The antibody Fv covered a surface of ribosomal protein L24 from Agaricomycotina made up of a charged N-terminal helix, a neighboring group of strands and loops, and part of the C-terminal tail. Every structure and binding outcome described here was computed, not measured.

Target sequence: MSSPLSKELRSKHTTRSLPIRKDDEVLIVRGKYKGREGKVTQVYRKKWVIHVERVHVEKSNAATVPVGIHPSNVVITNLKLDSDRRAILERKGSKESAKTEKKESGDVEMVE

Starting Fv: VH: EVQLLESGGGLVQPGGSLRLSCAASGFISSFRSMNWVRQAPGKGLEWVSSIYSEDGSTYYADSVKGRFTISRDNSKNTLYLQMNSLRAEDTAVYYCAGDGFRPSKRVWGQGTTVTVSS VL: DIQMTQSPSSLSASVGDRVTITCRSSQRIEMWLNWYQQKPGKAPKLLIFVIEFLASGVPSRFRGSGSETDFTLTISGLQPEDSATYYCQQSYSTSTTFGGGTKVEIK

Folding the sequences together gives this model.
Amino acid sequence: MSSPLSKELRSKHTTRSLPIRKDDEVLIVRGKYKGREGKVTQVYRKKWVIHVERVHVEKSNAATVPVGIHPSNVVITNLKLDSDRRAILERKGSKESAKTEKKESGDVEMVE
Amino acid sequence: EVQLLESGGGLVQPGGSLRLSCAASGFISSFRSMNWVRQAPGKGLEWVSSIYSEDGSTYYADSVKGRFTISRDNSKNTLYLQMNSLRAEDTAVYYCAGDGFRPSKRVWGQGTTVTVSS
Amino acid sequence: DIQMTQSPSSLSASVGDRVTITCRSSQRIEMWLNWYQQKPGKAPKLLIFVIEFLASGVPSRFRGSGSETDFTLTISGLQPEDSATYYCQQSYSTSTTFGGGTKVEIK
Repeated sequence: MSSPLSKELRSKHTTRSLPIRKDDEVLIVRGKYKGREGKVTQVYRKKWVIHVERVHVEKSNAATVPVGIHPSNVVITNLKLDSDRRAILERKGSKESAKTEKKESGDVEMVE
Repeated sequence: EVQLLESGGGLVQPGGSLRLSCAASGFISSFRSMNWVRQAPGKGLEWVSSIYSEDGSTYYADSVKGRFTISRDNSKNTLYLQMNSLRAEDTAVYYCAGDGFRPSKRVWGQGTTVTVSS
Repeated sequence: DIQMTQSPSSLSASVGDRVTITCRSSQRIEMWLNWYQQKPGKAPKLLIFVIEFLASGVPSRFRGSGSETDFTLTISGLQPEDSATYYCQQSYSTSTTFGGGTKVEIK
């Protein structure tokens, strides 16, 4: 169950899409809720939907329920990184890394 | 919301150097990238340089490659632009800008003026 | 670097008019096109992101459209406070370049 990455993330990680996870940040690009941004609060792989923070509907009984959003209708704009996800990205990046150019770093170690 | 404030502008002769600073009121690591954008008097906006939070990678406009260096100090929440071998065409207001991870998050400073004149 | 070409460079219009500004990229930038508004002596302000989505607080009279290389900003019902210079910007590449700007003046 995968969603497209933003252009910046595709360039950095040398991949076009990833399986979407809870706590990833997304932009909804298609459907009724397009233009909304938020963190993924739930991923329902069996139902092929995600819930995005603050994307709800109000039922007639005044209860609010999350809206199911199809992963193909979102773009991942920020990745939740943990050790297994870093490993996935490293594995995908190593298939591409033989052709990767050197990157420049502008970090300042310490300035005082 | 993080606020940005540039400093270090001034008058300098051609061939000279200046270092610009951009102080943030919050964590600069909260942006996906930090950027310098300049605007010559009466002209449009020109992207100058970017530095990315995740890996510290840097990028430069062709017009400044080899002369300018972008850097950051995350512990001080400060972005820098070292400008060497300055030319008259580098005369501009220099803006510090932060691009958030969400495409809707774009934060700009007020600008600092650099004048390169003999 | 991706070149962004805006037209017109300036225009003059009356309150209530519909104005259209175009932006063309030198290569495909997919959906990664933003619009900025800049008033004299001020920093640019994000107006529209990802072609069509209004930034917070931006009135609905502003509309963005387009795809790939050709993009349009439309102001329907021009207001006095819309007097400003407008810039497109691509955020497709790490070299996030701007168009040349369009100055909008009120007659």

Numbering runs sequentially along each chain, not by an antibody scheme. Initially, heavy-chain CDR-H1 and CDR-H2 met the helix at target Glu8 and Lys12, and CDR-H2 also ran along the tail. CDR-H3 lay over target Glu37, Thr77 and Asn78, while the light chain spanned target Lys7, Leu27, Lys34 and Val75. Each variant was built on, and compared with, the best design so far, the incumbent.

Heavy-chain R32K/T58F yielded a binder predicted to grip the target about as firmly as the incumbent, which was retained. Heavy-chain Lys32 preserved arginine's salt bridge to target Glu8. In CDR-H2, Phe58 rested against target Asp107, but backbone hydrogen bonds to target Glu104 and Gly106 disappeared, perhaps offsetting the new packing.

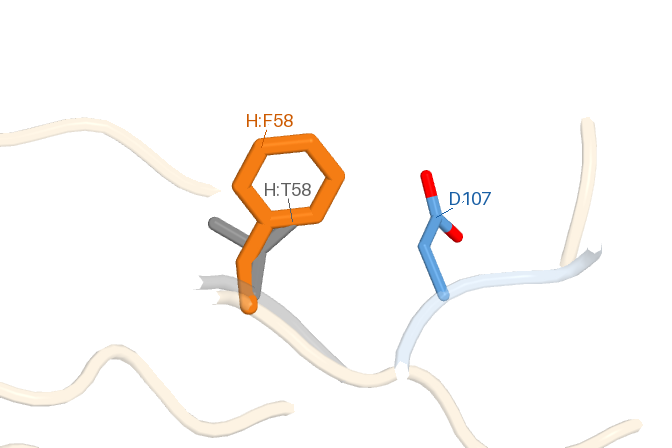
Heavy-chain T58F near target Asp107, with the old binder superimposed on the new pose (old side chain gray, new orange, target blue). Each close-up shows one of several predicted models, with close polar atoms joined by dashes; the description keeps to bonds found in a majority of the models.

Introduced into the incumbent, heavy-chain D55E/G56F/S104D with light-chain F49L produced a large loss in predicted binding. No reliable pose emerged. Heavy-chain Asp55 had paired with target Lys12 and Lys103, and Gly56 had bonded to the tail backbone. Heavy-chain Ser104 and light-chain Phe49 had both contacted target Glu37, which an aspartate might repel.

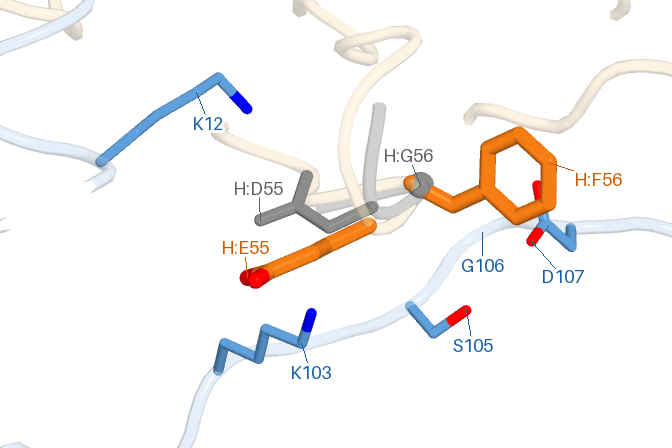
Heavy-chain D55E/G56F superimposed on the earlier pose, with target Lys12, Lys103 and Ser105 to Asp107.

For heavy-chain R32K/T58F with light-chain T94L, computed affinity was higher, and this variant became the incumbent. Only T94L distinguished it from the first variant, so that mutation accounted for the gain in this background. Where threonine had made no lasting contact, CDR-L3 Leu94 lay against target Glu8 and Ser11, plausibly covering their nonpolar portions. The pose shifted: heavy-chain Tyr52 gained a hydrogen bond to target Glu8, Phe58 met target Lys103, and several tail contacts were lost.

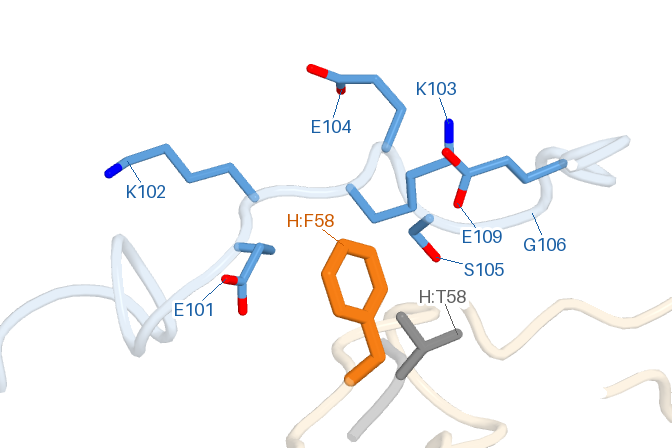
Heavy-chain T58F with target Glu101 to Gly106 and Glu109.

The light-chain Y92M/L94W mutations compromised predicted affinity. Met92 only grazed target Lys7, which tyrosine had covered, while the bulkier Trp94 reached target Lys7, Glu8 and Ser11. In the shifted pose, heavy-chain Tyr52 and Asp55 lost their hold on the helix, and a new salt bridge from heavy-chain Glu54 to target Lys12 apparently did not compensate.

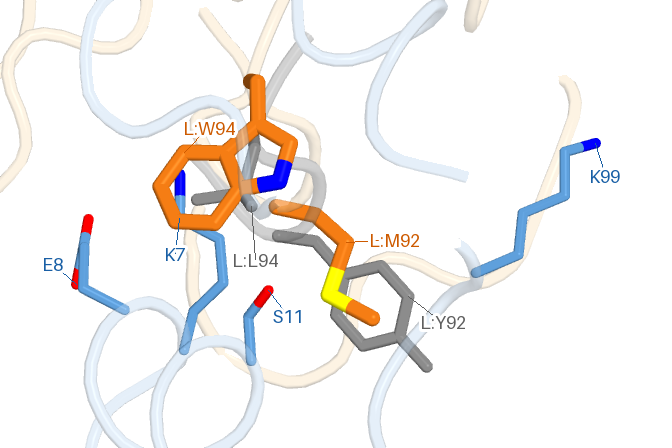
Light-chain Y92M/L94W with target Lys7, Glu8, Ser11 and Lys99.

Heavy-chain S57D/P103G with light-chain F53Y/S91A strongly disfavored modelled binding. Without a dependable pose, the cause remained unresolved. Heavy-chain Ser57 had hydrogen-bonded to target Lys12, and Pro103 had rested on target Thr77. Light-chain Phe53 had covered target Leu27, Lys34 and Gly35, whereas Ser91 had no consistent partner.

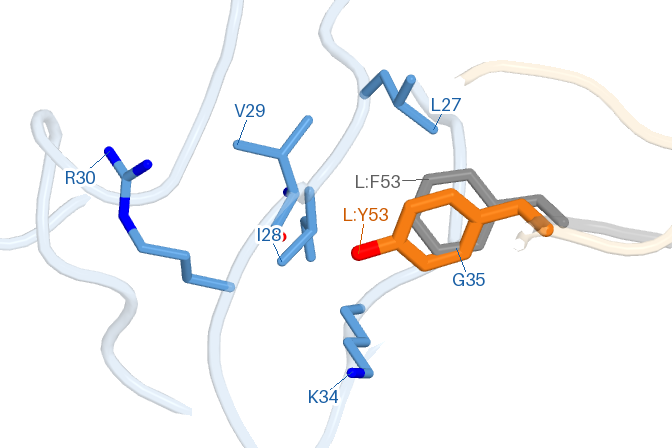
Light-chain F53Y superimposed on the earlier pose, with target Leu27 to Arg30, Lys34 and Gly35.

Heavy-chain S57Y with light-chain Y92Q tended to worsen predicted binding. Heavy-chain Tyr57 gave up serine's hydrogen bond to target Lys12 without finding another partner, and light-chain Gln92 scarcely reached target Lys7. Heavy-chain Tyr52 and Asp55 again disengaged from the helix, suggesting that these neighboring contacts depended on one another.

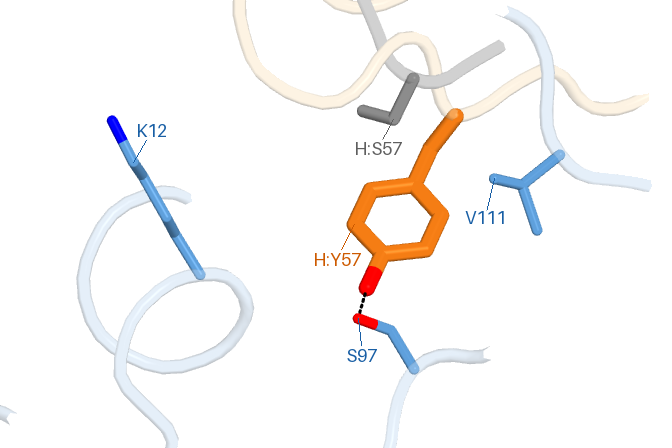
Heavy-chain S57Y with target Lys12, Ser97 and Val111.

Heavy-chain E54Y/F58T/F101P with light-chain M31I yielded a binder expected to grip far less firmly. Heavy-chain Tyr54 contacted target Ser11 and Lys12 instead of Leu81, while Tyr52 and Asp55 lost their helix contacts. Removing the rings at heavy-chain positions 58 and 101 forfeited packing against target Lys103 and Asn78. Light-chain Ile31, like methionine, only brushed target Val29 and Val75.

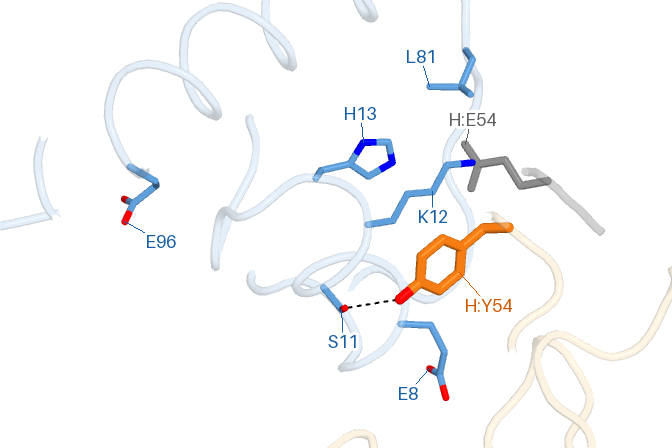
Heavy-chain E54Y with target Glu8, Ser11, Lys12, His13, Leu81 and Glu96.

Heavy-chain S104T with light-chain Y92F produced a steep loss in computed binding and left no credible pose. Heavy-chain Ser104 had bonded to target Glu37 through both backbone and side chain, an arrangement that a branched threonine might disturb. Light-chain Tyr92, beside target Lys7, lost only its hydroxyl. The two effects could not be separated.

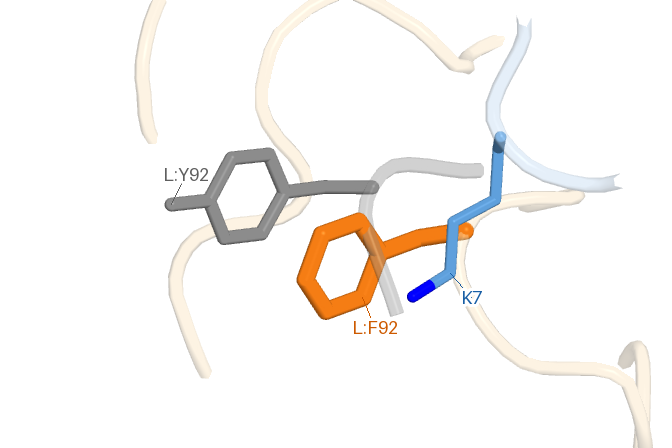
Light-chain Y92F with target Lys7.

For heavy-chain S29T with light-chain S95L, predicted affinity was higher, making this variant the incumbent. Neither the CDR-H1 position nor the CDR-L3 position touched the target consistently, before or after. The pose shifted, but the contacts did not explain the gain.

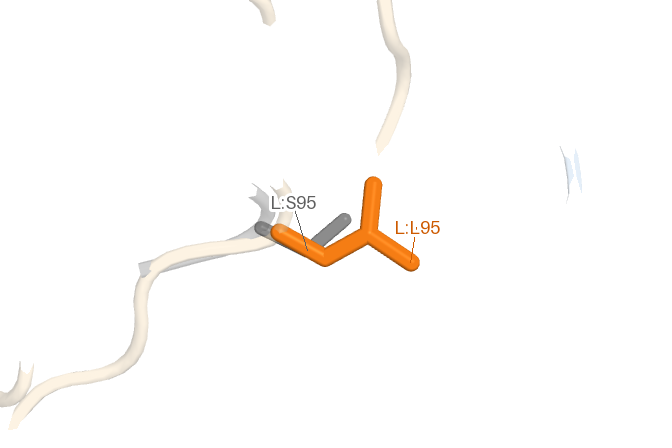
Light-chain S95L, with no target residue close enough to be drawn.

The heavy-chain E54D/R102E mutations severely compromised modelled affinity. In CDR-H3, Arg102 had formed salt bridges with target Glu25 and Glu53 while lying near the like-charged target Arg54. Glu102 paired with that arginine but sat close to target Glu25 and Glu37, where repulsion probably outweighed the benefit. Heavy-chain Asp54 gained a salt bridge to target Lys12, which did not rescue the variant.

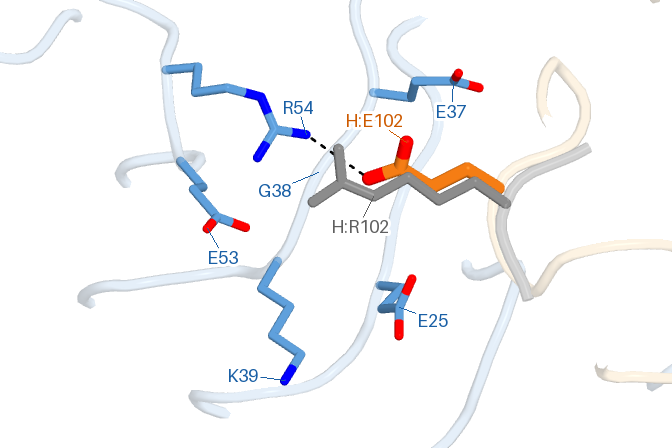
Heavy-chain R102E with target Glu25, Glu37, Gly38, Lys39, Glu53 and Arg54.

Heavy-chain Y52V/Y59A/F101Y greatly disfavored predicted binding. Val52 lacked the reach and hydroxyl with which tyrosine had engaged target Glu8 and Lys12. Heavy-chain Asp55 and Ser57 also released target Lys12, and light-chain Leu94 left target Ser11. Heavy-chain Tyr101 kept its contact with target Asn78, and position 59 only skimmed the tail in either form, leaving Y52V the likeliest cause.

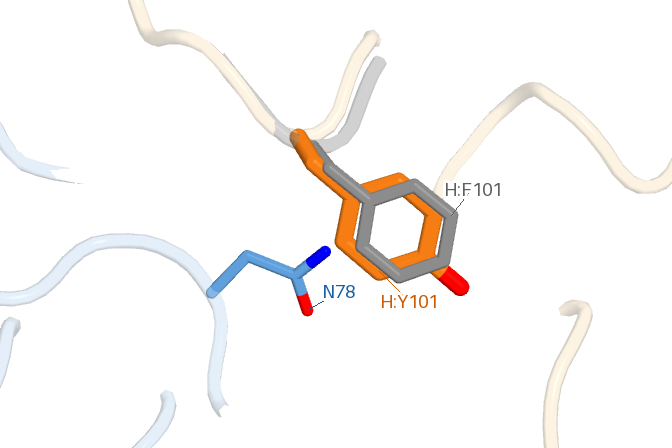
Heavy-chain F101Y with target Asn78.

Heavy-chain I28L/R102L/P103L with light-chain I51T tended to improve computed binding, and the variant became the incumbent. Heavy-chain Leu102 still lay against target Glu37, giving up arginine's salt bridges but also its proximity to target Arg54. Leu103 kept the contact with target Thr77 and added a backbone hydrogen bond to target Glu37, plausibly through the amide hydrogen that proline lacks. The other two positions made no persistent contact, and no single mutation could be credited.

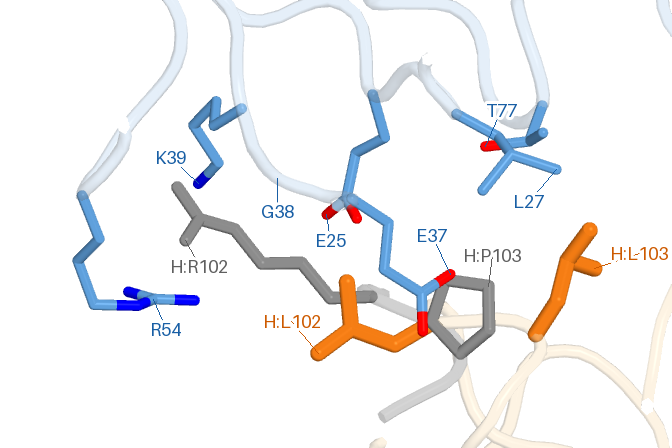
Heavy-chain R102L/P103L with target Glu25, Leu27, Glu37, Gly38, Lys39, Arg54 and Thr77.

Heavy-chain L102R with light-chain E30D yielded a binder predicted to grip less firmly. Heavy-chain Arg102 recovered its salt bridges to target Glu25 and Glu53, along with the nearby like charge of target Arg54. In CDR-L1, the shorter Asp30 lost glutamate's salt bridge to target Arg10. Either change could have been responsible.

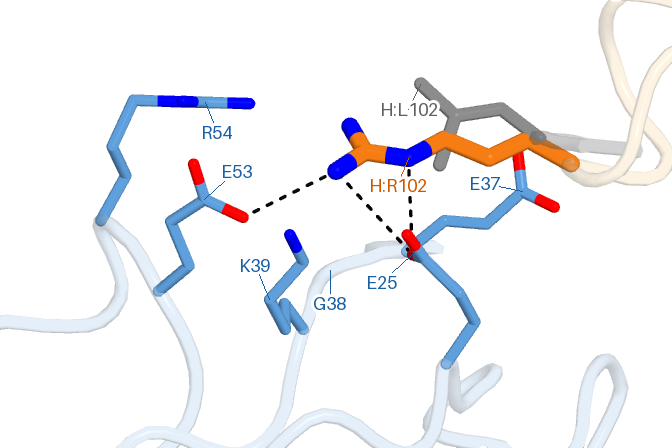
Heavy-chain L102R with target Glu25, Glu37, Gly38, Lys39, Glu53 and Arg54.

Heavy-chain Y52W/L102D with light-chain E52I/F53L produced a large loss in expected binding, and no trustworthy pose was obtained. The mutations removed heavy-chain Tyr52's hydroxyl from target Glu8 and put an acid at a position that had faced target Glu37. They also eliminated the charge with which light-chain Glu52 had bound target Lys34, and the adjacent ring that had covered target Leu27, Lys34 and Gly35.

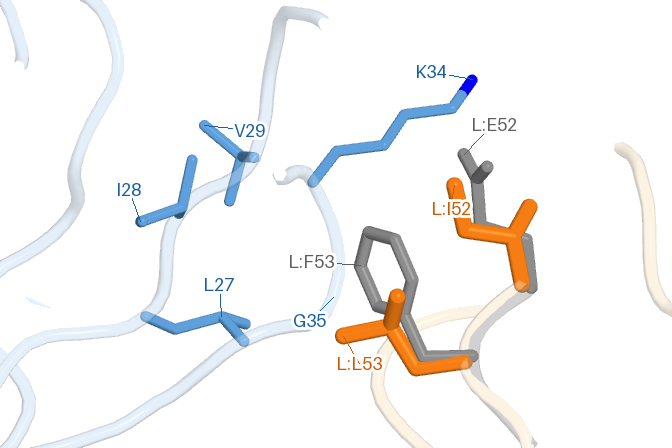
Light-chain E52I/F53L superimposed on the earlier pose, with target Leu27 to Val29, Lys34 and Gly35.

For heavy-chain E54M/L103Y, predicted affinity was much lower. Glu54 had touched target Leu81 and formed a salt bridge with target Arg86, whereas the uncharged Met54 lay against target Lys12 and His13. Tyr103 retained leucine's contacts with target Glu37 and Thr77. The lost salt bridge was the clearest difference, although tyrosine's bulk may have contributed.

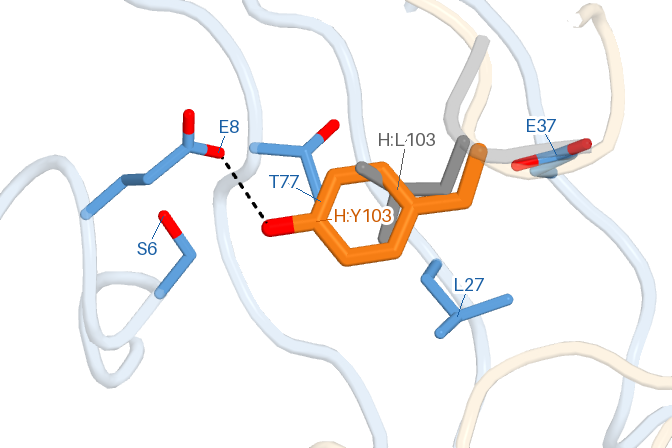
Heavy-chain L103Y with target Ser6, Glu8, Leu27, Glu37 and Thr77.

The best design overall carried heavy-chain I28L/S29T/R32K/T58F/R102L/P103L and light-chain I51T/T94L/S95L. It was predicted to bind far better than the starting Fv, and its interface was modelled with confidence.

Final Fv: VH: EVQLLESGGGLVQPGGSLRLSCAASGFLTSFKSMNWVRQAPGKGLEWVSSIYSEDGSFYYADSVKGRFTISRDNSKNTLYLQMNSLRAEDTAVYYCAGDGFLLSKRVWGQGTTVTVSS VL: DIQMTQSPSSLSASVGDRVTITCRSSQRIEMWLNWYQQKPGKAPKLLIFVTEFLASGVPSRFRGSGSETDFTLTISGLQPEDSATYYCQQSYSLLTTFGGGTKVEIK

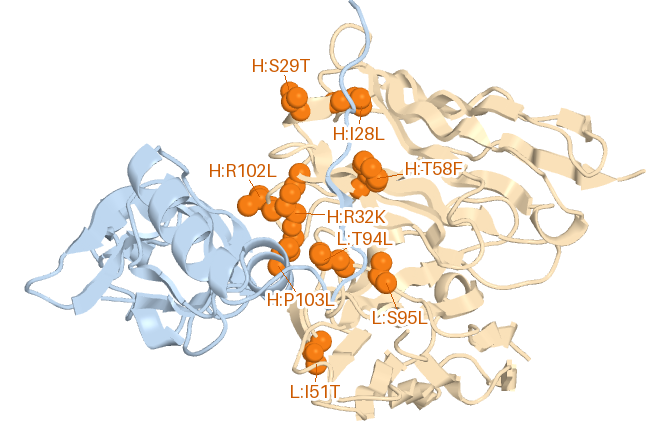
The final complex, with the target pale blue, the binder pale orange and side chains that differ from the start as orange spheres.

Taken together, the predictions favored a binder that held the target helix from both chains. Target Glu8 and Lys12 were met by a cation at heavy-chain position 32, tyrosine at 52, aspartate at 55 and serine at 57. Light-chain Leu94, the only mutation whose benefit was isolated, added a medium-sized nonpolar group, while light-chain Trp32 and Tyr92 covered target Lys7. On the strands, the favored arrangement was uncharged heavy-chain Leu102, Leu103 and Ser104 around target Glu37, with hydrogen bonds from the latter two. Aromatic heavy-chain Phe101 and light-chain Phe53 covered target Asn78 and Leu27, respectively. Glutamates at heavy-chain position 54 and light-chain positions 30 and 52 paired with target Arg86, Arg10 and Lys34.

The predictions disfavored acids near target Glu37, loss of the contacts around target Lys12, and replacement of heavy-chain Tyr52, Glu54 or Ser104 or light-chain Tyr92, although each of these was tested only alongside other mutations. Contacts with the tail varied between poses and appeared more expendable.